The target is DNA-directed RNA polymerase subunit omega from Clostridia.

Target sequence: MKQPSLDELEKRAGSKYALAVLAAKRARMLTESQFAAQYPKGTKPVTIALMEIAAGKIKYEWGKKKA

Starting antibody Fv, numbered sequentially along each chain: VH: EVQLVQSGAEVKKPGESLKISCKGSGYIFTHHDIGWVRQMPGKGLEWMGIIGPLYSVIRYSPSFQGQVTISADKSITTAYLQWSSLKASDTAMYYCARDHNIFFEDHRMLWGQGTLVTVSS VL: DIVMTQTPLSSPVTLGQPASISCRSSQSVALHDGTNFLSWLQQRPGQPPRLLIYEASNRDSGVPDRFSGSGAGTDFTLKISRVEAEDVGVYYCMQILRLPETFGGGTKVEIK

Nothing here is measured in an assay; all structures and binding outcomes are a model's predictions.

Q: What happens with heavy-chain F104L in CDR-H3 and light-chain L97Y in CDR-L3?

A: Predicted binding is reduced, so the starting design remains the running best. Heavy-chain Phe104 lies against target Glu52, Lys57 and Ile58, while light-chain Leu97 touches target Ser33 and pairs backbones with Gln34. A smaller side chain may underfill the first site, or a larger one crowd the second, but the candidate has no reliable pose to check.

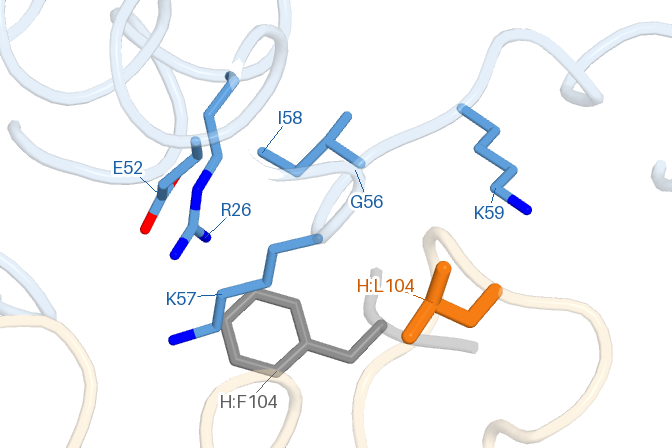
Heavy-chain F104L, with the old side chain gray, the new one orange, and target residues including Glu52, Lys57 and Ile58 blue. Throughout, dashed lines are the polar contacts of just the one model drawn; the text goes by what most predictions agree on, which may be fewer bonds.

Q: What does heavy-chain G52F do in CDR-H2?

A: Predicted binding is essentially unchanged, and glycine stays. The new ring rests on target Gln38, which glycine only grazes, and heavy-chain His31 gains a backbone hydrogen bond to target Lys57. However, heavy-chain Asp33 loses its contact with Gln38, so the changes may cancel.

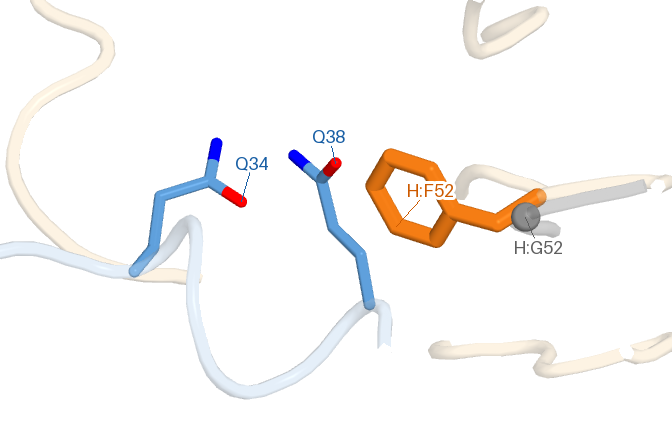
Heavy-chain G52F beside target Gln34 and Gln38.

Q: How about heavy-chain D33H in CDR-H1 with light-chain I96F in CDR-L3?

A: The candidate scores about level with the running best and is set aside. The histidine keeps aspartate's packing against target Gln38 and adds a hydrogen bond. The phenylalanine repeats what isoleucine does, touching target Phe35 and bonding to Gln34 through its backbone.

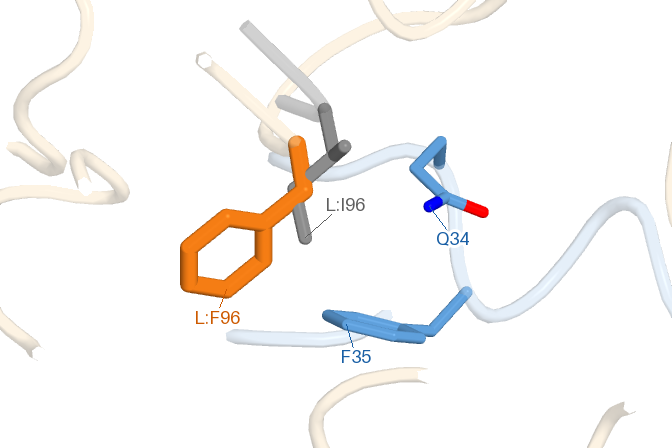
Light-chain I96F beside target Gln34 and Phe35.

Q: What follows from heavy-chain H31Q in CDR-H1 and light-chain L99A in CDR-L3?

A: This candidate is less likely to bind, by the model, and is dropped. The original histidine leans on target Lys57 and the leucine on target Gln34. Lost packing at either site could be responsible, though the new side chains cannot be placed with confidence.

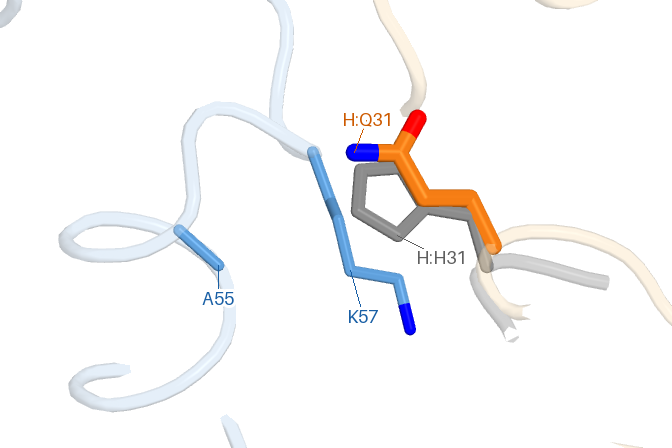
Heavy-chain H31Q near target Ala55 and Lys57.

Q: Does heavy-chain I51Q in CDR-H2 change anything?

A: Predicted binding holds about steady, and isoleucine is retained. It only brushes target Gln38, and glutamine makes no lasting target contact. The backbone bond from heavy-chain His31 to target Lys57 appears again, without evident benefit.

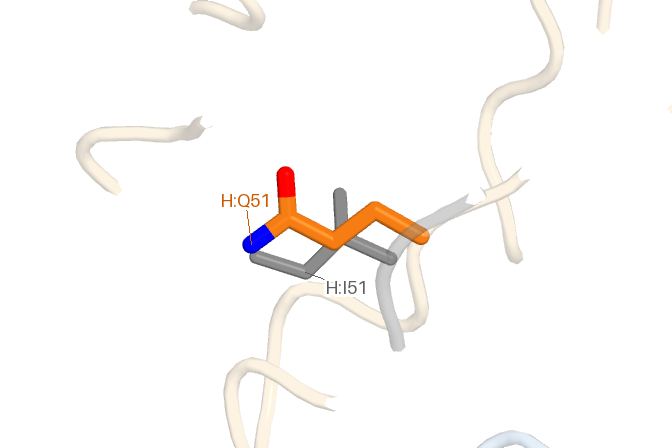
Heavy-chain I51Q, with no target residue close enough to draw.

Q: What comes of heavy-chain N101W in CDR-H3 with light-chain H32D in CDR-L1?

A: The pair is predicted to diminish binding and is not kept. Light-chain His32 contacts target Arg28 and hydrogen-bonds to Glu32, which might repel an aspartate. Heavy-chain Asn101 just reaches target Arg26 and Phe35, where tryptophan may be too bulky. With the pose uncertain, both explanations are inferences.

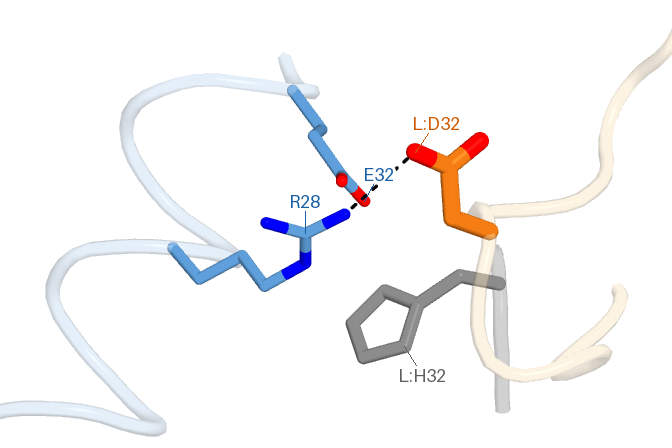
Light-chain H32D near target Arg28 and Glu32.

Q: And heavy-chain F103I in CDR-H3 with light-chain L99K in CDR-L3?

A: The candidate scores below the running best and is discarded. Heavy-chain Phe103 lies against target Arg26 and Met29 and pairs backbones with Lys59. Isoleucine may cover that surface less well, while lysine brings a charge where light-chain Leu99 meets target Gln34. No dependable structure emerges to test either idea.

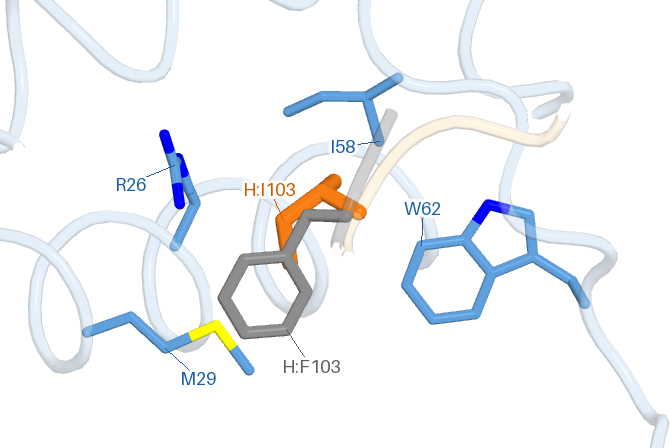
Heavy-chain F103I among target Arg26, Met29, Ile58 and Trp62.

Q: What does heavy-chain D33S do in CDR-H1?

A: Predicted binding is improved, making this the running best. Aspartate merely presses against target Gln38, whereas serine hydrogen-bonds to it. A compact, neutral hydroxyl plausibly suits that amide. The earlier histidine also bonds there without a net gain, so size may matter too, although its accompanying mutation clouds the comparison.

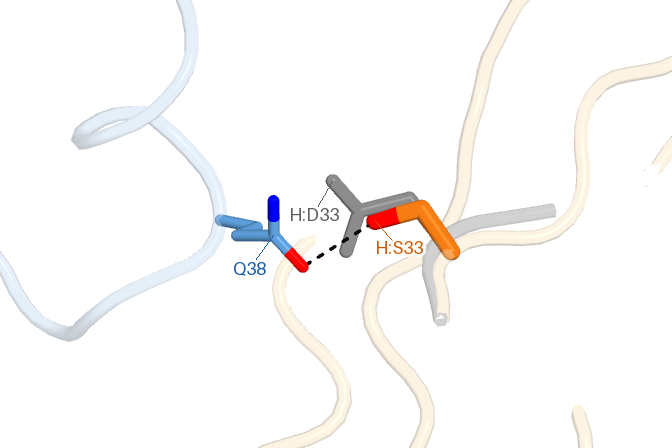
Heavy-chain D33S beside target Gln38.

Q: How do heavy-chain Y55I in CDR-H2 and light-chain L31S in CDR-L1 fare?

A: The candidate is predicted to bind far more weakly, and neither mutation stays. The tyrosine sits against target Tyr39 and Pro40, and the leucine against target Met29 and Glu32. Both replacements offer less nonpolar surface, a likely cost, though their own contacts are unresolved.

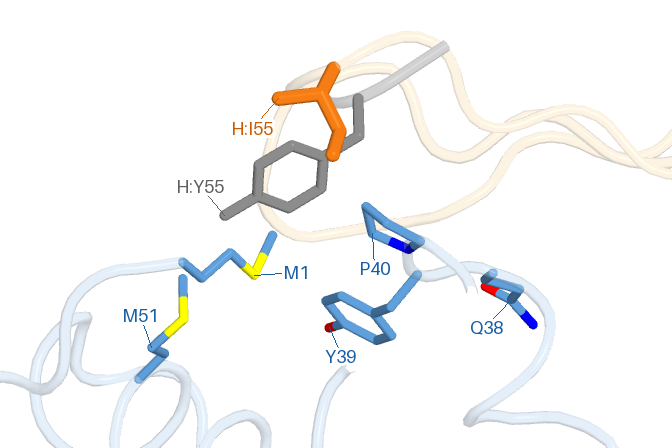
Heavy-chain Y55I near target Met1, Tyr39 and Pro40.

Q: What about heavy-chain I102E in CDR-H3 with light-chain E101T in CDR-L3?

A: Predicted binding is about the same, so the running best stands. The new glutamate trades isoleucine's contact with target Met29 for a salt bridge to Lys59, keeping the backbone bond there. The threonine gives up a hydrogen bond to target Gln34, and heavy-chain Phe104 leaves target Glu52. Gains and losses may balance.

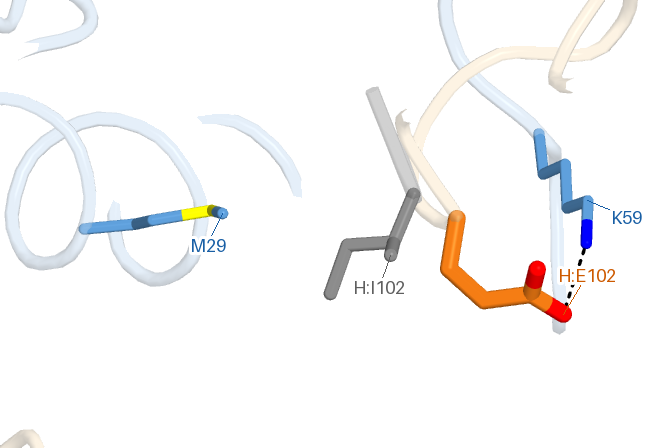
Heavy-chain I102E with target Met29 and Lys59.

Q: What is the effect of heavy-chain E105K in CDR-H3 and light-chain E101R in CDR-L3?

A: Predicted binding is sharply reduced, and both glutamates remain. Heavy-chain Glu105 pairs backbones with target Lys57 and lies against Lys59, so a lysine there could be repelled. Arginine could also disrupt the hydrogen bond from light-chain Glu101 to target Gln34. The model settles on no convincing pose, and neither mutation can be singled out.

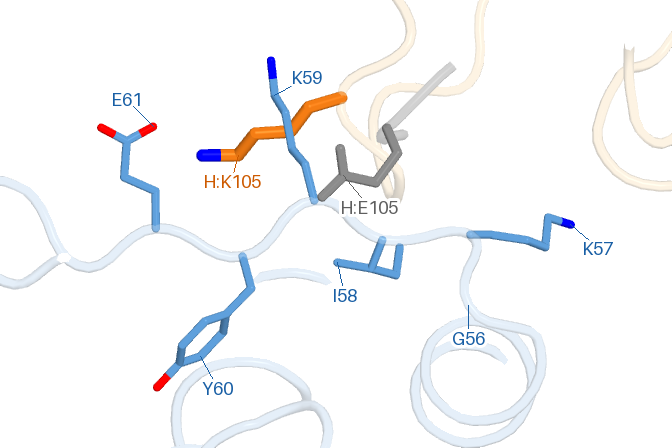
Heavy-chain E105K, laid onto the earlier design's pose, near target Lys57 and Lys59.

Q: Where do heavy-chain L54F in CDR-H2 and light-chain L31G in CDR-L1 lead?

A: The candidate scores below the running best and is left behind. Its placement is uncertain, but heavy-chain Leu54 has no stable target contact to lose, whereas glycine removes the side chain touching target Met29 and Glu32. As with light-chain L31S, lost packing is a plausible cause.

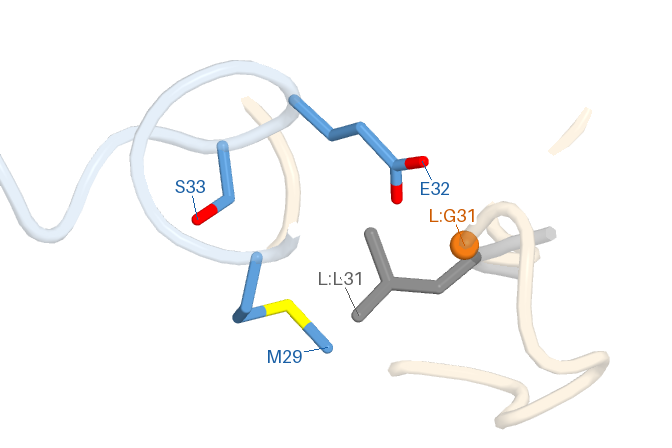
Light-chain L31G near target Met29, Glu32 and Ser33.

Q: What happens with heavy-chain G52N in CDR-H2 and heavy-chain I102P in CDR-H3?

A: The candidate is predicted to bind far more tightly and becomes the running best. Asparagine packs against target Gln38 and hydrogen-bonds to its backbone, a bond neither glycine nor phenylalanine makes. Heavy-chain Arg59 also gains a bond to the backbone of target Ala37.

Proline keeps the backbone bond to target Lys59 but loses Met29, while heavy-chain Phe103 and Phe104 lose target Ile58 and Glu52, respectively. The new bonds, a loop stiffened by proline, or both may outweigh these losses.

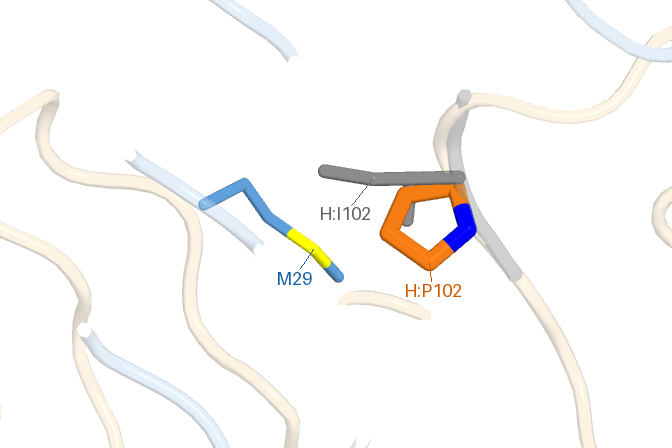
Heavy-chain I102P near target Met29.

Q: How about heavy-chain L54E in CDR-H2 with heavy-chain N101D in CDR-H3?

A: Together they are predicted to boost binding, and both join the running best. Where asparagine makes only glancing contact, aspartate forms a salt bridge with target Arg26 and rests against Phe35. Heavy-chain Phe103 picks up target Lys25 and Ile58, while heavy-chain His31 loses its backbone bond to target Lys57. The salt bridge is a plausible explanation, since the glutamate, like the leucine before it, makes no steady contact. Still, neither mutation is tested alone.

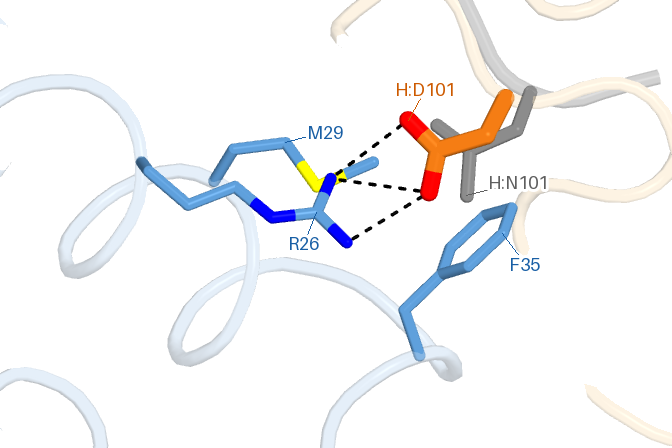
Heavy-chain N101D among target Arg26, Met29 and Phe35.

Q: What does heavy-chain E105Q do in CDR-H3?

A: Predicted binding is practically unchanged, and glutamate stays. Glutamine preserves the backbone pairing with target Lys57 and the packing against Lys59, suggesting that a negative charge is dispensable here.

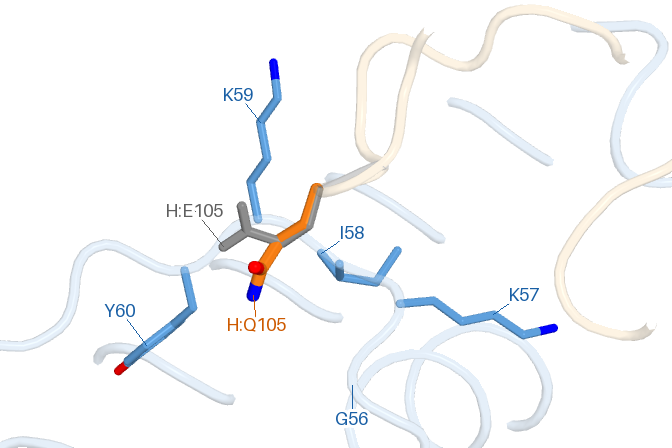
Heavy-chain E105Q alongside target Lys57, Ile58 and Lys59.

Q: And heavy-chain H107Y in CDR-H3 with light-chain H32S in CDR-L1?

A: The candidate scores about even with the running best and is not adopted. The tyrosine, like the histidine it replaces, hardly reaches target Lys59. Serine loses the packing of light-chain His32 but keeps hydrogen bonds to target Arg28 and Glu32, and adds a backbone bond to Glu32 that may compensate.

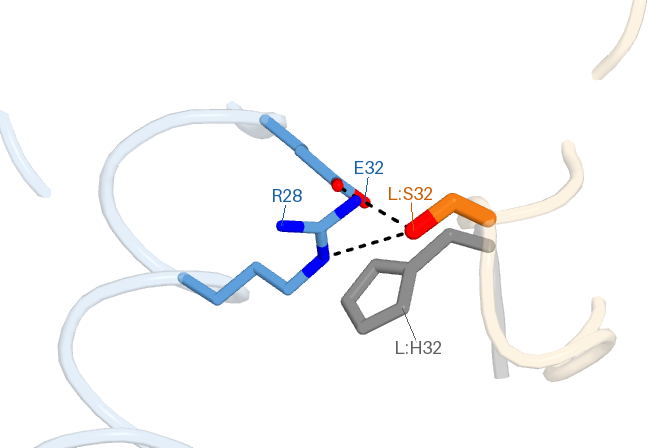
Light-chain H32S beside target Arg28 and Glu32.

The overall best design carries heavy-chain D33S, G52N, L54E, N101D and I102P. It is predicted to bind far more tightly than the start, and its interface is modelled with moderate confidence.

Final sequence: VH: EVQLVQSGAEVKKPGESLKISCKGSGYIFTHHSIGWVRQMPGKGLEWMGIINPEYSVIRYSPSFQGQVTISADKSITTAYLQWSSLKASDTAMYYCARDHDPFFEDHRMLWGQGTLVTVSS VL: DIVMTQTPLSSPVTLGQPASISCRSSQSVALHDGTNFLSWLQQRPGQPPRLLIYEASNRDSGVPDRFSGSGAGTDFTLKISRVEAEDVGVYYCMQILRLPETFGGGTKVEIK

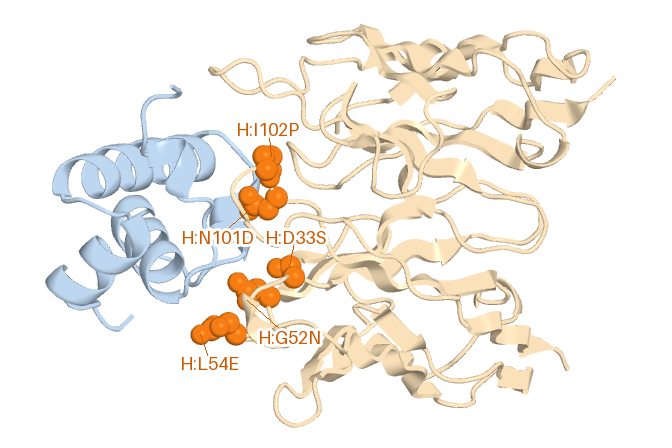
The final complex, with the target pale blue, the binder pale orange and the side chains that differ from the start as orange spheres.

Against this target, the predictions favor small hydrogen-bonding residues at heavy-chain 33 and 52, facing target Gln38. In CDR-H3 they favor Asp101 opposite target Arg26, followed by proline, although the evidence for these and for heavy-chain Asn52 comes from paired mutations. Packing appears to rest on aromatic heavy-chain Tyr55, Phe103 and Phe104 and on light-chain Leu31, Leu97 and Leu99, supported by backbone bonds to target Gln34, Lys57 and Lys59.

Neutral polar residues seem tolerated at heavy-chain 105 and light-chain 32. The predictions argue against shrinking the packing residues, placing a positive charge beside target Lys57 and Lys59, or setting an acid against target Glu32.